The target is the fatty acid-binding protein, liver-type-like, from Dryophthorinae.

Target sequence: MVQISGSYQAVSNENFLEYIKSFAVADEIAEKIANSKTPVVIEEEGDDKITITYGGQPTTYVYGQAVDVTLPTGSTVKAIATRNGNTITFNSTSIKNADVKETKTFEFSDSGLTSTSVNHKGLKAAVHYKRL

Starting binder: SMSYREKLSAQAEELKNEVHRLALEKGEATEDDEDEVVELEFEDEEVREAQKKAELHLFFLNQYADLLDDQ

Folding the sequences together gives this model.
Amino acid sequence: MVQISGSYQAVSNENFLEYIKSFAVADEIAEKIANSKTPVVIEEEGDDKITITYGGQPTTYVYGQAVDVTLPTGSTVKAIATRNGNTITFNSTSIKNADVKETKTFEFSDSGLTSTSVNHKGLKAAVHYKRL
Amino acid sequence: SMSYREKLSAQAEELKNEVHRLALEKGEATEDDEDEVVELEFEDEEVREAQKKAELHLFFLNQYADLLDDQ
């Protein structure tokens, strides 16, 4: 079993800028996000929980259970994390529009992780992280 | 200059206002519906597409806005 807990920093990506642009976000904002070096902090607790922090507030997932991720603005996404070995998959769906969704897969290795995303439009991106 | 958080708020408001403007033009909303347009159901395809764009932006905020935070 590869160590999952740790801090991870993006080192390269495929198609991530165009992927972010597909979400109706201004080009300047999309470029900032696509080039972000903000560490992703991942903390496992036991064999059933994972906490992900993207520089802001942490989100804790219990594998197989839906959680509501709500911004201060009231916008809500329903997300489910599932785990299979060294792979964690997050399925997120807009509560306001069930057609808007994203599947994100973290594949962990000894050197870091690769995040692969696909959204409801069929767009795909990958982000490669090194473990800090 | 505007912070990234201010820019996100402005874009969210702009998208909401576009839905409302189109819905008024198409007779599917009134001036009183301005704050509710992202939650209403519409028949007109142009209004629905504008609404989808606004909903997509809100989804983006949930998934990725935290990557804008500076240390």
């Amino acid at each position: 079993m590869v160590q999952i807990s740790g801090s991870y920093q993006a080192v390269s990506n495929e198609n991530f800028l165009e992927y972010i642009k597909s979400f109706a976000v201004a080009d300047e904002i999309a470029e900032k996000i696509a080039n972000s070096k903000t560490p992703v902090v991942i903390e496992e607790e036991g064999d059933d929980k994972i906490t992900i922090t993207y520089g802001g507030q942490p989100t804790t997932y219990v594998y197989g259970q839906a959680v509501d991720v709500t911004l201060p603005t009231g916008s809500t996404v329903k997300a489910i994390a599932t785990r299979n070995g060294n792979t964690i998959t997050f399925n997120s769906t807009s509560i306001k529009n069930a057609d808007v969704k994203e599947t994100k897969t973290f594949e962990f290795s000894d050197s870091g992780l690769t995040s692969t995303s696909v959204n409801h439009k069929g767009l795909k991106a990958a982000v490669h992280y090194k473990r800090l | 200059s505007m912070s990234y958080r201010e820019k996100l708020s402005a874009q969210a408001e702009e998208l909401k206002n576009e839905v409302h403007r189109l819905a008024l033009e198409k007779g599917e909303a009134t001036e009183d519906d301005e704050d509710e347009v992202v939650e209403l159901e519409f028949e007109d395809e142009e209004v629905r597409e504008a609404q989808k764009k606004a909903e997509l932006h809100l989804f983006f905020l949930n998934q990725y806005a935290d990557l804008l935070d500076d240390q």

Every structure and binding effect you will meet here was predicted by computer, and none was measured at the bench.

We began with L15A, a variant predicted to bind less strongly than the starting design, our template. Leu15, in the binder's first helix, only grazed the target's Ala24, yet with alanine there was no reliable bound arrangement. So light a contact hardly explains that; perhaps the leucine supported the binder's own fold.

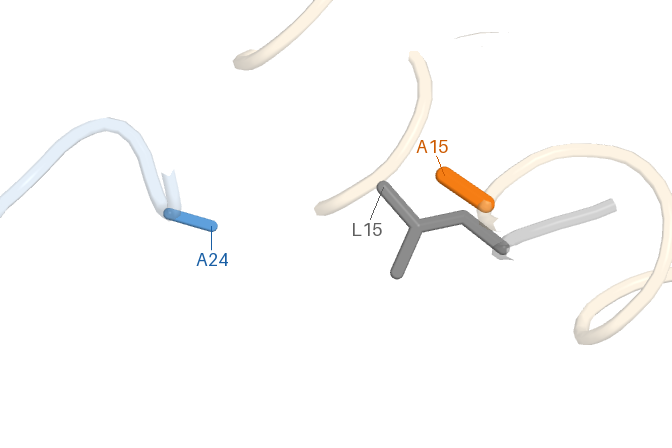
L15A near target Ala24, with the old side chain in gray, the new one in orange and target residues in blue. In every panel, a dashed line is a polar contact in that particular model; only those that persist from model to model count as bonds in the text.

Following Q11H, the target was predicted to be bound about as well as by the template. The binder's Gln11 had hydrogen-bonded to the backbone of target Ala24 and Ala26, whereas histidine just brushed Ala24. A new hydrogen bond from binder Tyr4 to target Glu28 may have compensated. We kept glutamine.

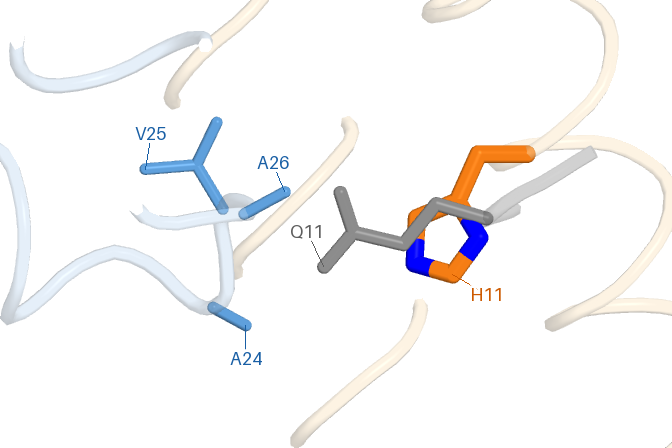
Q11H beside target Ala24, Val25 and Ala26.

Next came E39Q+L56F+L68I, predicted to be a poorer binder than the template. Neutralizing the binder's loop residue Glu39 removed its salt bridge to target Lys96. In the second helix, Phe56 reached beyond target Phe23 to Val100, His120 and Lys121, while just past that helix Ile68 held target Ile33 but let go of Ile29 and Lys32. The losses may have outweighed the gain, though we cannot blame any one swap.

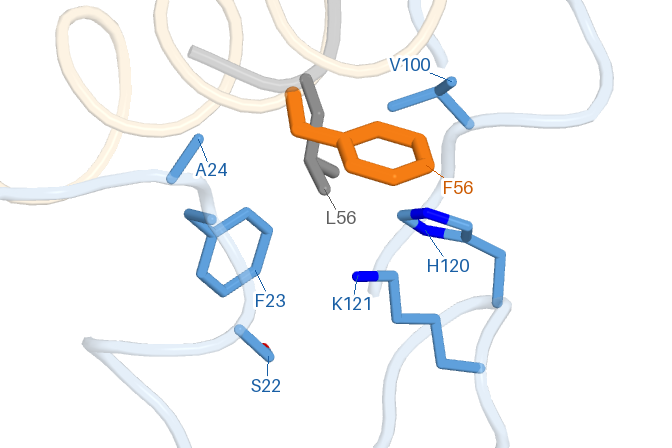
L56F among target Phe23, Val100, His120 and Lys121.

The D69P variant was predicted to bind more strongly, and it became the template. Asp69, in the binder's tail, had only skimmed target Thr38, Gly55 and Gly56, and proline made no lasting contact in this model. Elsewhere, binder Leu56 picked up target Val100. The contacts say little here, but proline restricts the backbone and may have steadied the tail.

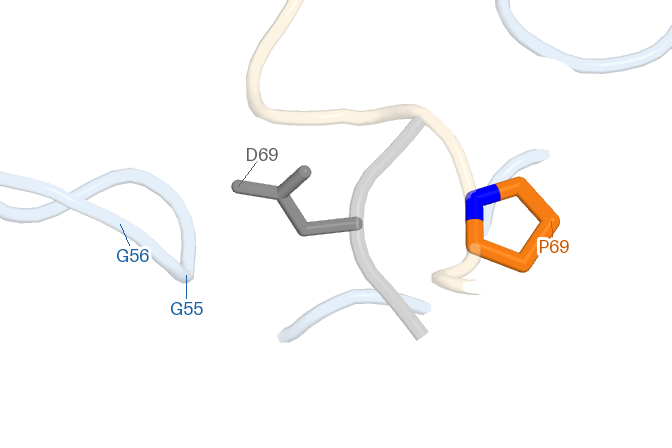
D69P near target Gly55 and Gly56.

With Q11E, predicted binding stayed about level, and the template stood. Glutamate lacks the amide with which binder Gln11 donated hydrogen bonds to the target backbone, and it merely brushed target Val25, Ala26 and Ile29. As with histidine, those bonds appeared dispensable.

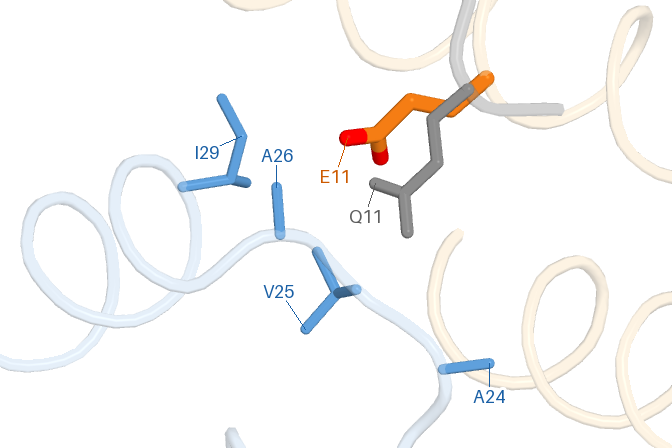
Q11E beside target Ala24, Val25, Ala26 and Ile29.

Then F59L: expected to be a weaker binder than the template. Phe59, in the binder's second helix, lay between the target's helical Phe23 and its strand residues Val77, Ser92 to Ser94, Lys101 and Glu102, also touching Val100. Leucine retained only Phe23, Val77 and Lys101. Both side chains are hydrophobic, so I infer that this site needed the size and flat face of the ring.

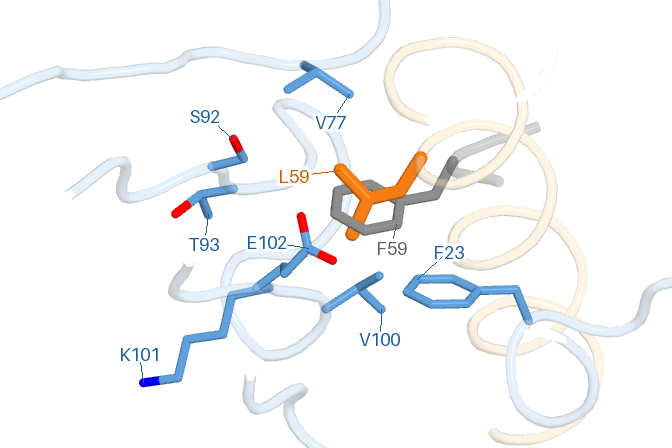
F59L among target Phe23, Val77, Ser92, Val100, Lys101 and Glu102.

The L8F+L58I+L61W variant was computed to bind less strongly. Each swap firmed up a faint contact from a binder helix: Phe8 with target Val25 and Ile29, Ile58 with Ser75, and Trp61 with Leu71. But binder Tyr4 and Phe60 lost target Ile29, and binder His57 lost its hydrogen bond to the target's Ala24 backbone. Added bulk at the edges may have unseated neighbouring residues.

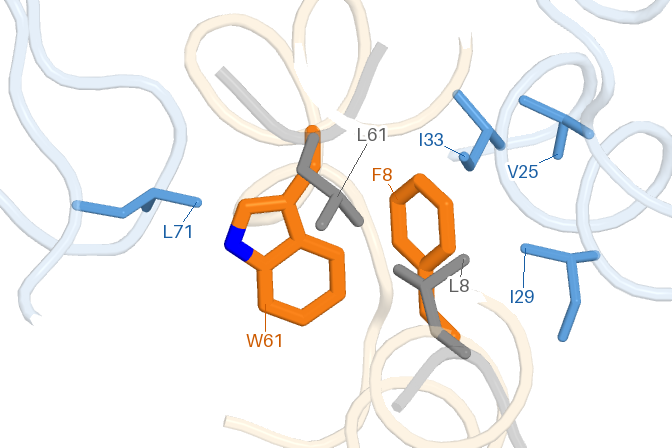
L8F and L61W with target Val25, Ile29, Ile33 and Leu71.

Following E55R+F60Y+L68V, the target was expected to be bound far worse than by the template. No dependable complex emerged, so we can only reason from the old contacts. Binder Glu55 had hydrogen-bonded to target Asn97, and arginine would bring a positive charge near Lys96. Binder Phe60 had nestled among target Ile20, Phe23, Val25, Ile29 and Ile33, an oily setting for a tyrosine hydroxyl. Valine would also shorten binder Leu68's reach toward target Ile29 and Ile33. Any of these could have mattered.

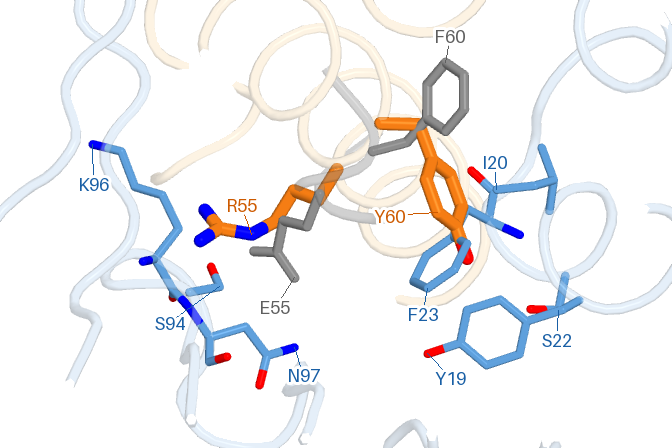
E55R and F60Y, laid onto the earlier design's pose, near target Ile20, Phe23, Lys96 and Asn97.

We moved to L15E+F60E+L67F, predicted to be a far poorer binder than the template. Again the model could not place the binder with confidence. The variant replaced the binder's Leu15, already sensitive to change, and offered a charge to the hydrophobic patch that held its Phe60. It also enlarged Leu67, which had rested on target Ile33 and Tyr54 at the end of the second helix. Burying a carboxylate is costly, but this trial did not isolate that cost.

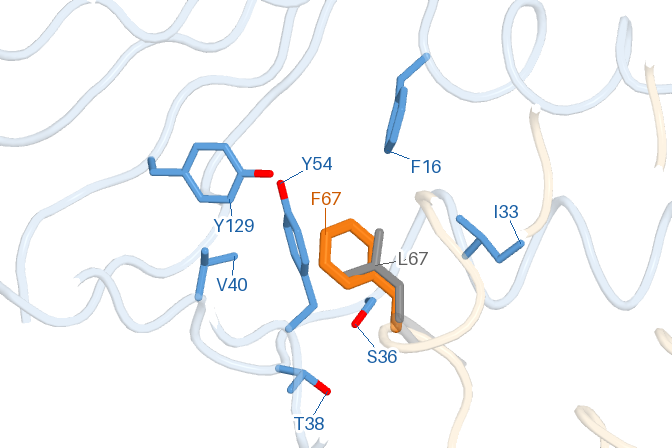
L67F among target Ile33, Ser36, Thr38 and Tyr54.

The Y4W variant was expected to bind more strongly, and we carried it forward. Near the start of the binder's first helix, Tyr4 had lain against the target's helical Glu28, Ile29 and Lys32. Tryptophan kept only Glu28 and Lys32, so extra partners do not explain the result. Its broader ring may have better covered the carbon stretches of those charged side chains.

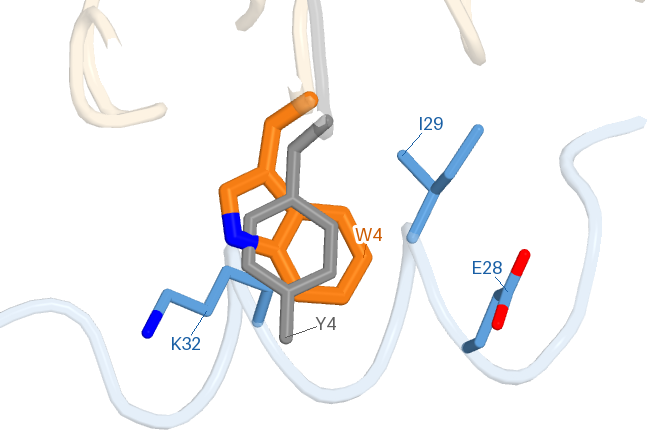
Y4W against target Glu28, Ile29 and Lys32.

After V38L+L56I+P69D, modelled binding fell far below the template's. The binder's loop residue 38 only grazed target Lys96 either way, and Ile56 added target Val100 and His120 to Phe23. Asp69, however, gave up the packing on target Lys32 that proline had by now acquired, and binder Asn62 lost its hydrogen bonds to target Ser75. Undoing the proline plausibly contributed, as might placing β-branched isoleucine in a helix.

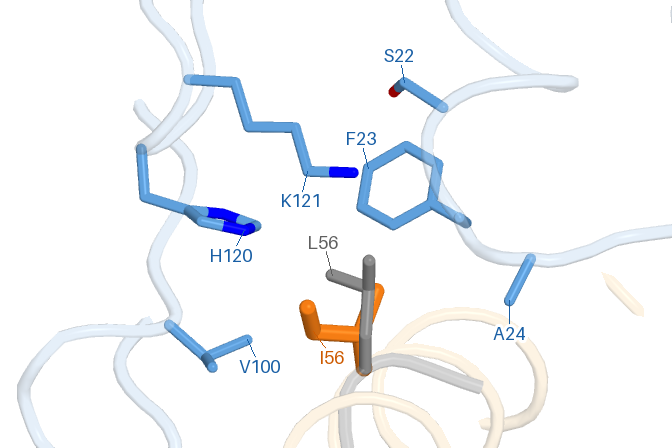
L56I among target Phe23, Val100, His120 and Lys121.

Now D66N: predicted to be on par with the template, which we kept. Late in the binder's second helix, Asp66 rested on target Tyr54; asparagine did too, and also touched Gln57. Their shapes are nearly identical, suggesting that the charge was not essential here.

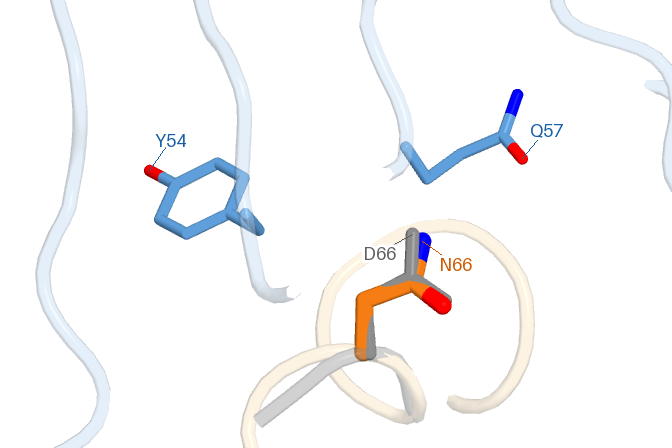
D66N beside target Tyr54 and Gln57.

The V38L+L56E+N62D variant was predicted to bind more strongly, and all three swaps entered the template. Binder Leu38 still only brushed target Lys96. Glu56 kept leucine's contact with target Phe23, added Val100, hydrogen-bonded to His120 and formed a salt bridge with Lys121. Glutamate suits such a spot, with a carbon stem for packing and a charged tip for polar partners. Further along the helix, Asp62 stayed on target Leu71 and traded asparagine's hydrogen bonds to Val69 and Ser75 for one to Thr76. Position 56 is a tempting explanation, but it was not changed alone.

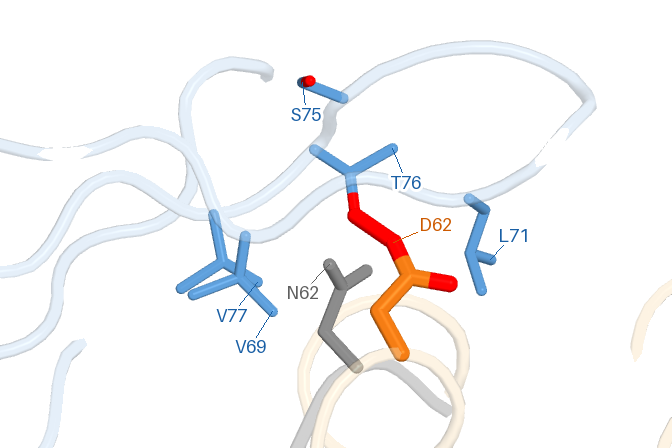
N62D among target Val69, Leu71, Ser75, Thr76 and Val77.

Following A10K+E56I+D66G, the target was predicted to be bound far worse than by the template. Position 10, in the binder's first helix, made no persistent contact before or after. Ile56 preserved the packing but lost the polar links to target His120 and Lys121. Gly66 surrendered aspartate's packing on target Tyr54 and Gly56, along with the hydrogen bond it now made to the Gln57 backbone. Glycine may also have loosened the helix.

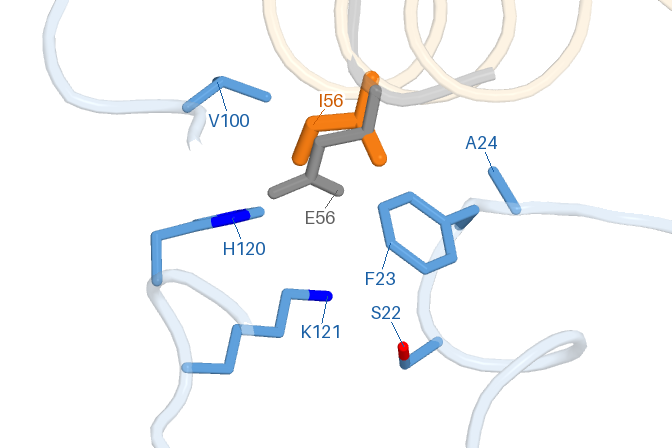
E56I among target Phe23, Val100, His120 and Lys121.

Then D66L by itself: modelled as a much poorer binder than the template. Leucine packed against target Tyr54 and Gln57 but could not accept the backbone hydrogen bond, and it lost Gly56. Since asparagine had been tolerated, this binder position seemed to want a small polar group more than a particular charge.

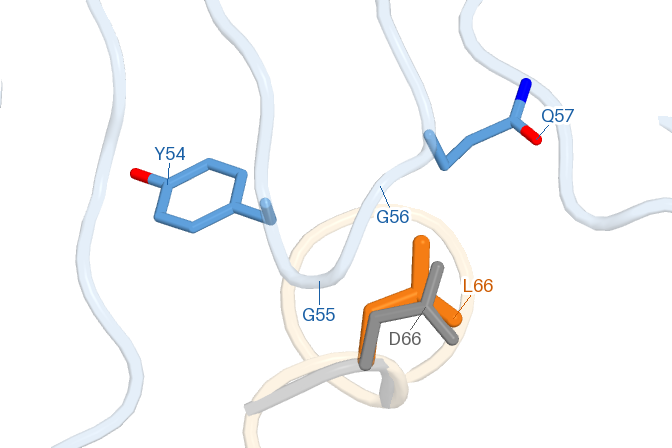
D66L beside target Tyr54, Gly55, Gly56 and Gln57.

The K7F+K52N+D62Q variant was computed to bind far less strongly. Phe7 stayed on target Ile29 but forfeited the salt bridge to Glu28, and its first-helix neighbours Trp4, Leu8 and Gln11 also lost contacts. Binder position 52 touched the target only lightly with either residue. The longer Gln62 hydrogen-bonded to target Thr73 instead of Thr76. Both helices may have been less well seated, with no swap singled out.

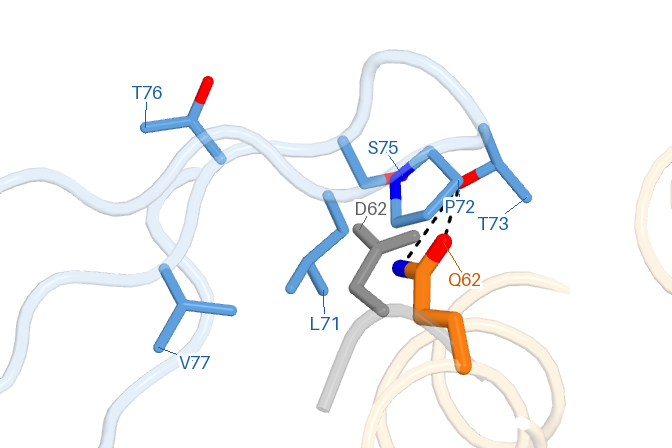
D62Q near target Leu71, Thr73 and Thr76.

With L38M+D62Y+L67I, binding was expected to be much weaker than the template's. Binder Met38 skimmed target Lys96, as leucine had. Tyr62 packed on target Val69, Leu71 and Val77 but lost the hydrogen bond to Thr76. Ile67 held target Ile33 and Tyr54 while losing its packing on Ser36, and binder Glu55 shifted from target Asn97 to Ser94. Bulk at 62 and branching at 67 were both plausible liabilities.

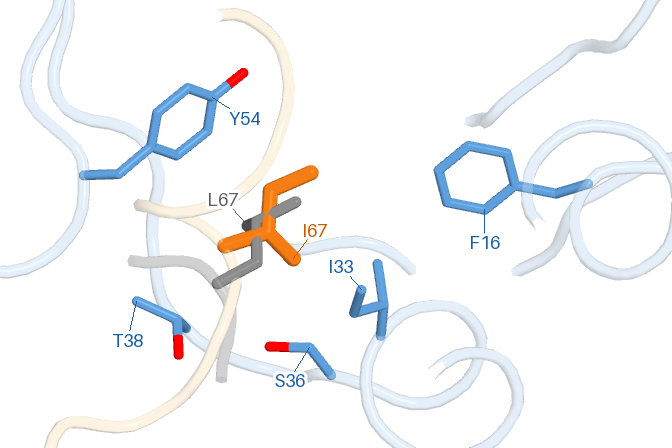
L67I among target Ile33, Ser36, Thr38 and Tyr54.

The best design overall therefore carried Y4W+V38L+L56E+N62D+D69P. It had a confidently modelled interface and was predicted to bind far better than the starting design.

Final binder: SMSWREKLSAQAEELKNEVHRLALEKGEATEDDEDEVLELEFEDEEVREAQKKAEEHLFFLDQYADLLPDQ

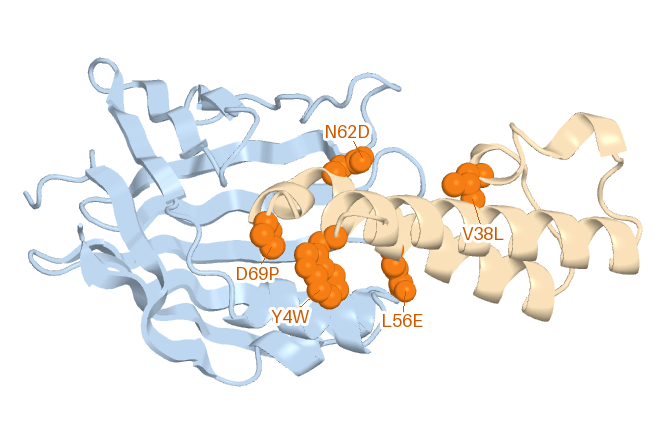
The final complex, with the target in pale blue, the binder in pale orange and side chains that differ from the start as orange spheres.

So what does this target want? The predictions favor a hydrophobic core on the binder's second helix and just beyond it: phenylalanine at 59 between target Phe23 and the strands, phenylalanine at 60 against Ile20, Phe23, Val25 and Ile33, and leucines at 67 and 68 around Ile33. Of these, only 59 was tested alone. The binder's Gln63 and Tyr64, never varied, supplied hydrogen bonds to target Ser92, Glu102 and Lys104.

Around that core, the predictions favor well-matched polar groups: glutamate at 56 for target His120 and Lys121, a short side chain such as aspartate at 62 for Thr76, and aspartate or asparagine at 66 near Tyr54 and Gln57. The binder's Lys7, Glu39 and Glu55, paired with target Glu28, Lys96 and Asn97, look worth keeping, although they too were changed only in combinations. Tryptophan at 4, leucine at 15 and proline at 69 were each favored in single swaps, while position 11 was forgiving.

The predictions argue against shrinking Phe59 or Leu15 and against leucine at 66. More tentatively, they discourage polarity at 60, isoleucine at 56, longer side chains at 62, and bulk added merely to touch more of the target.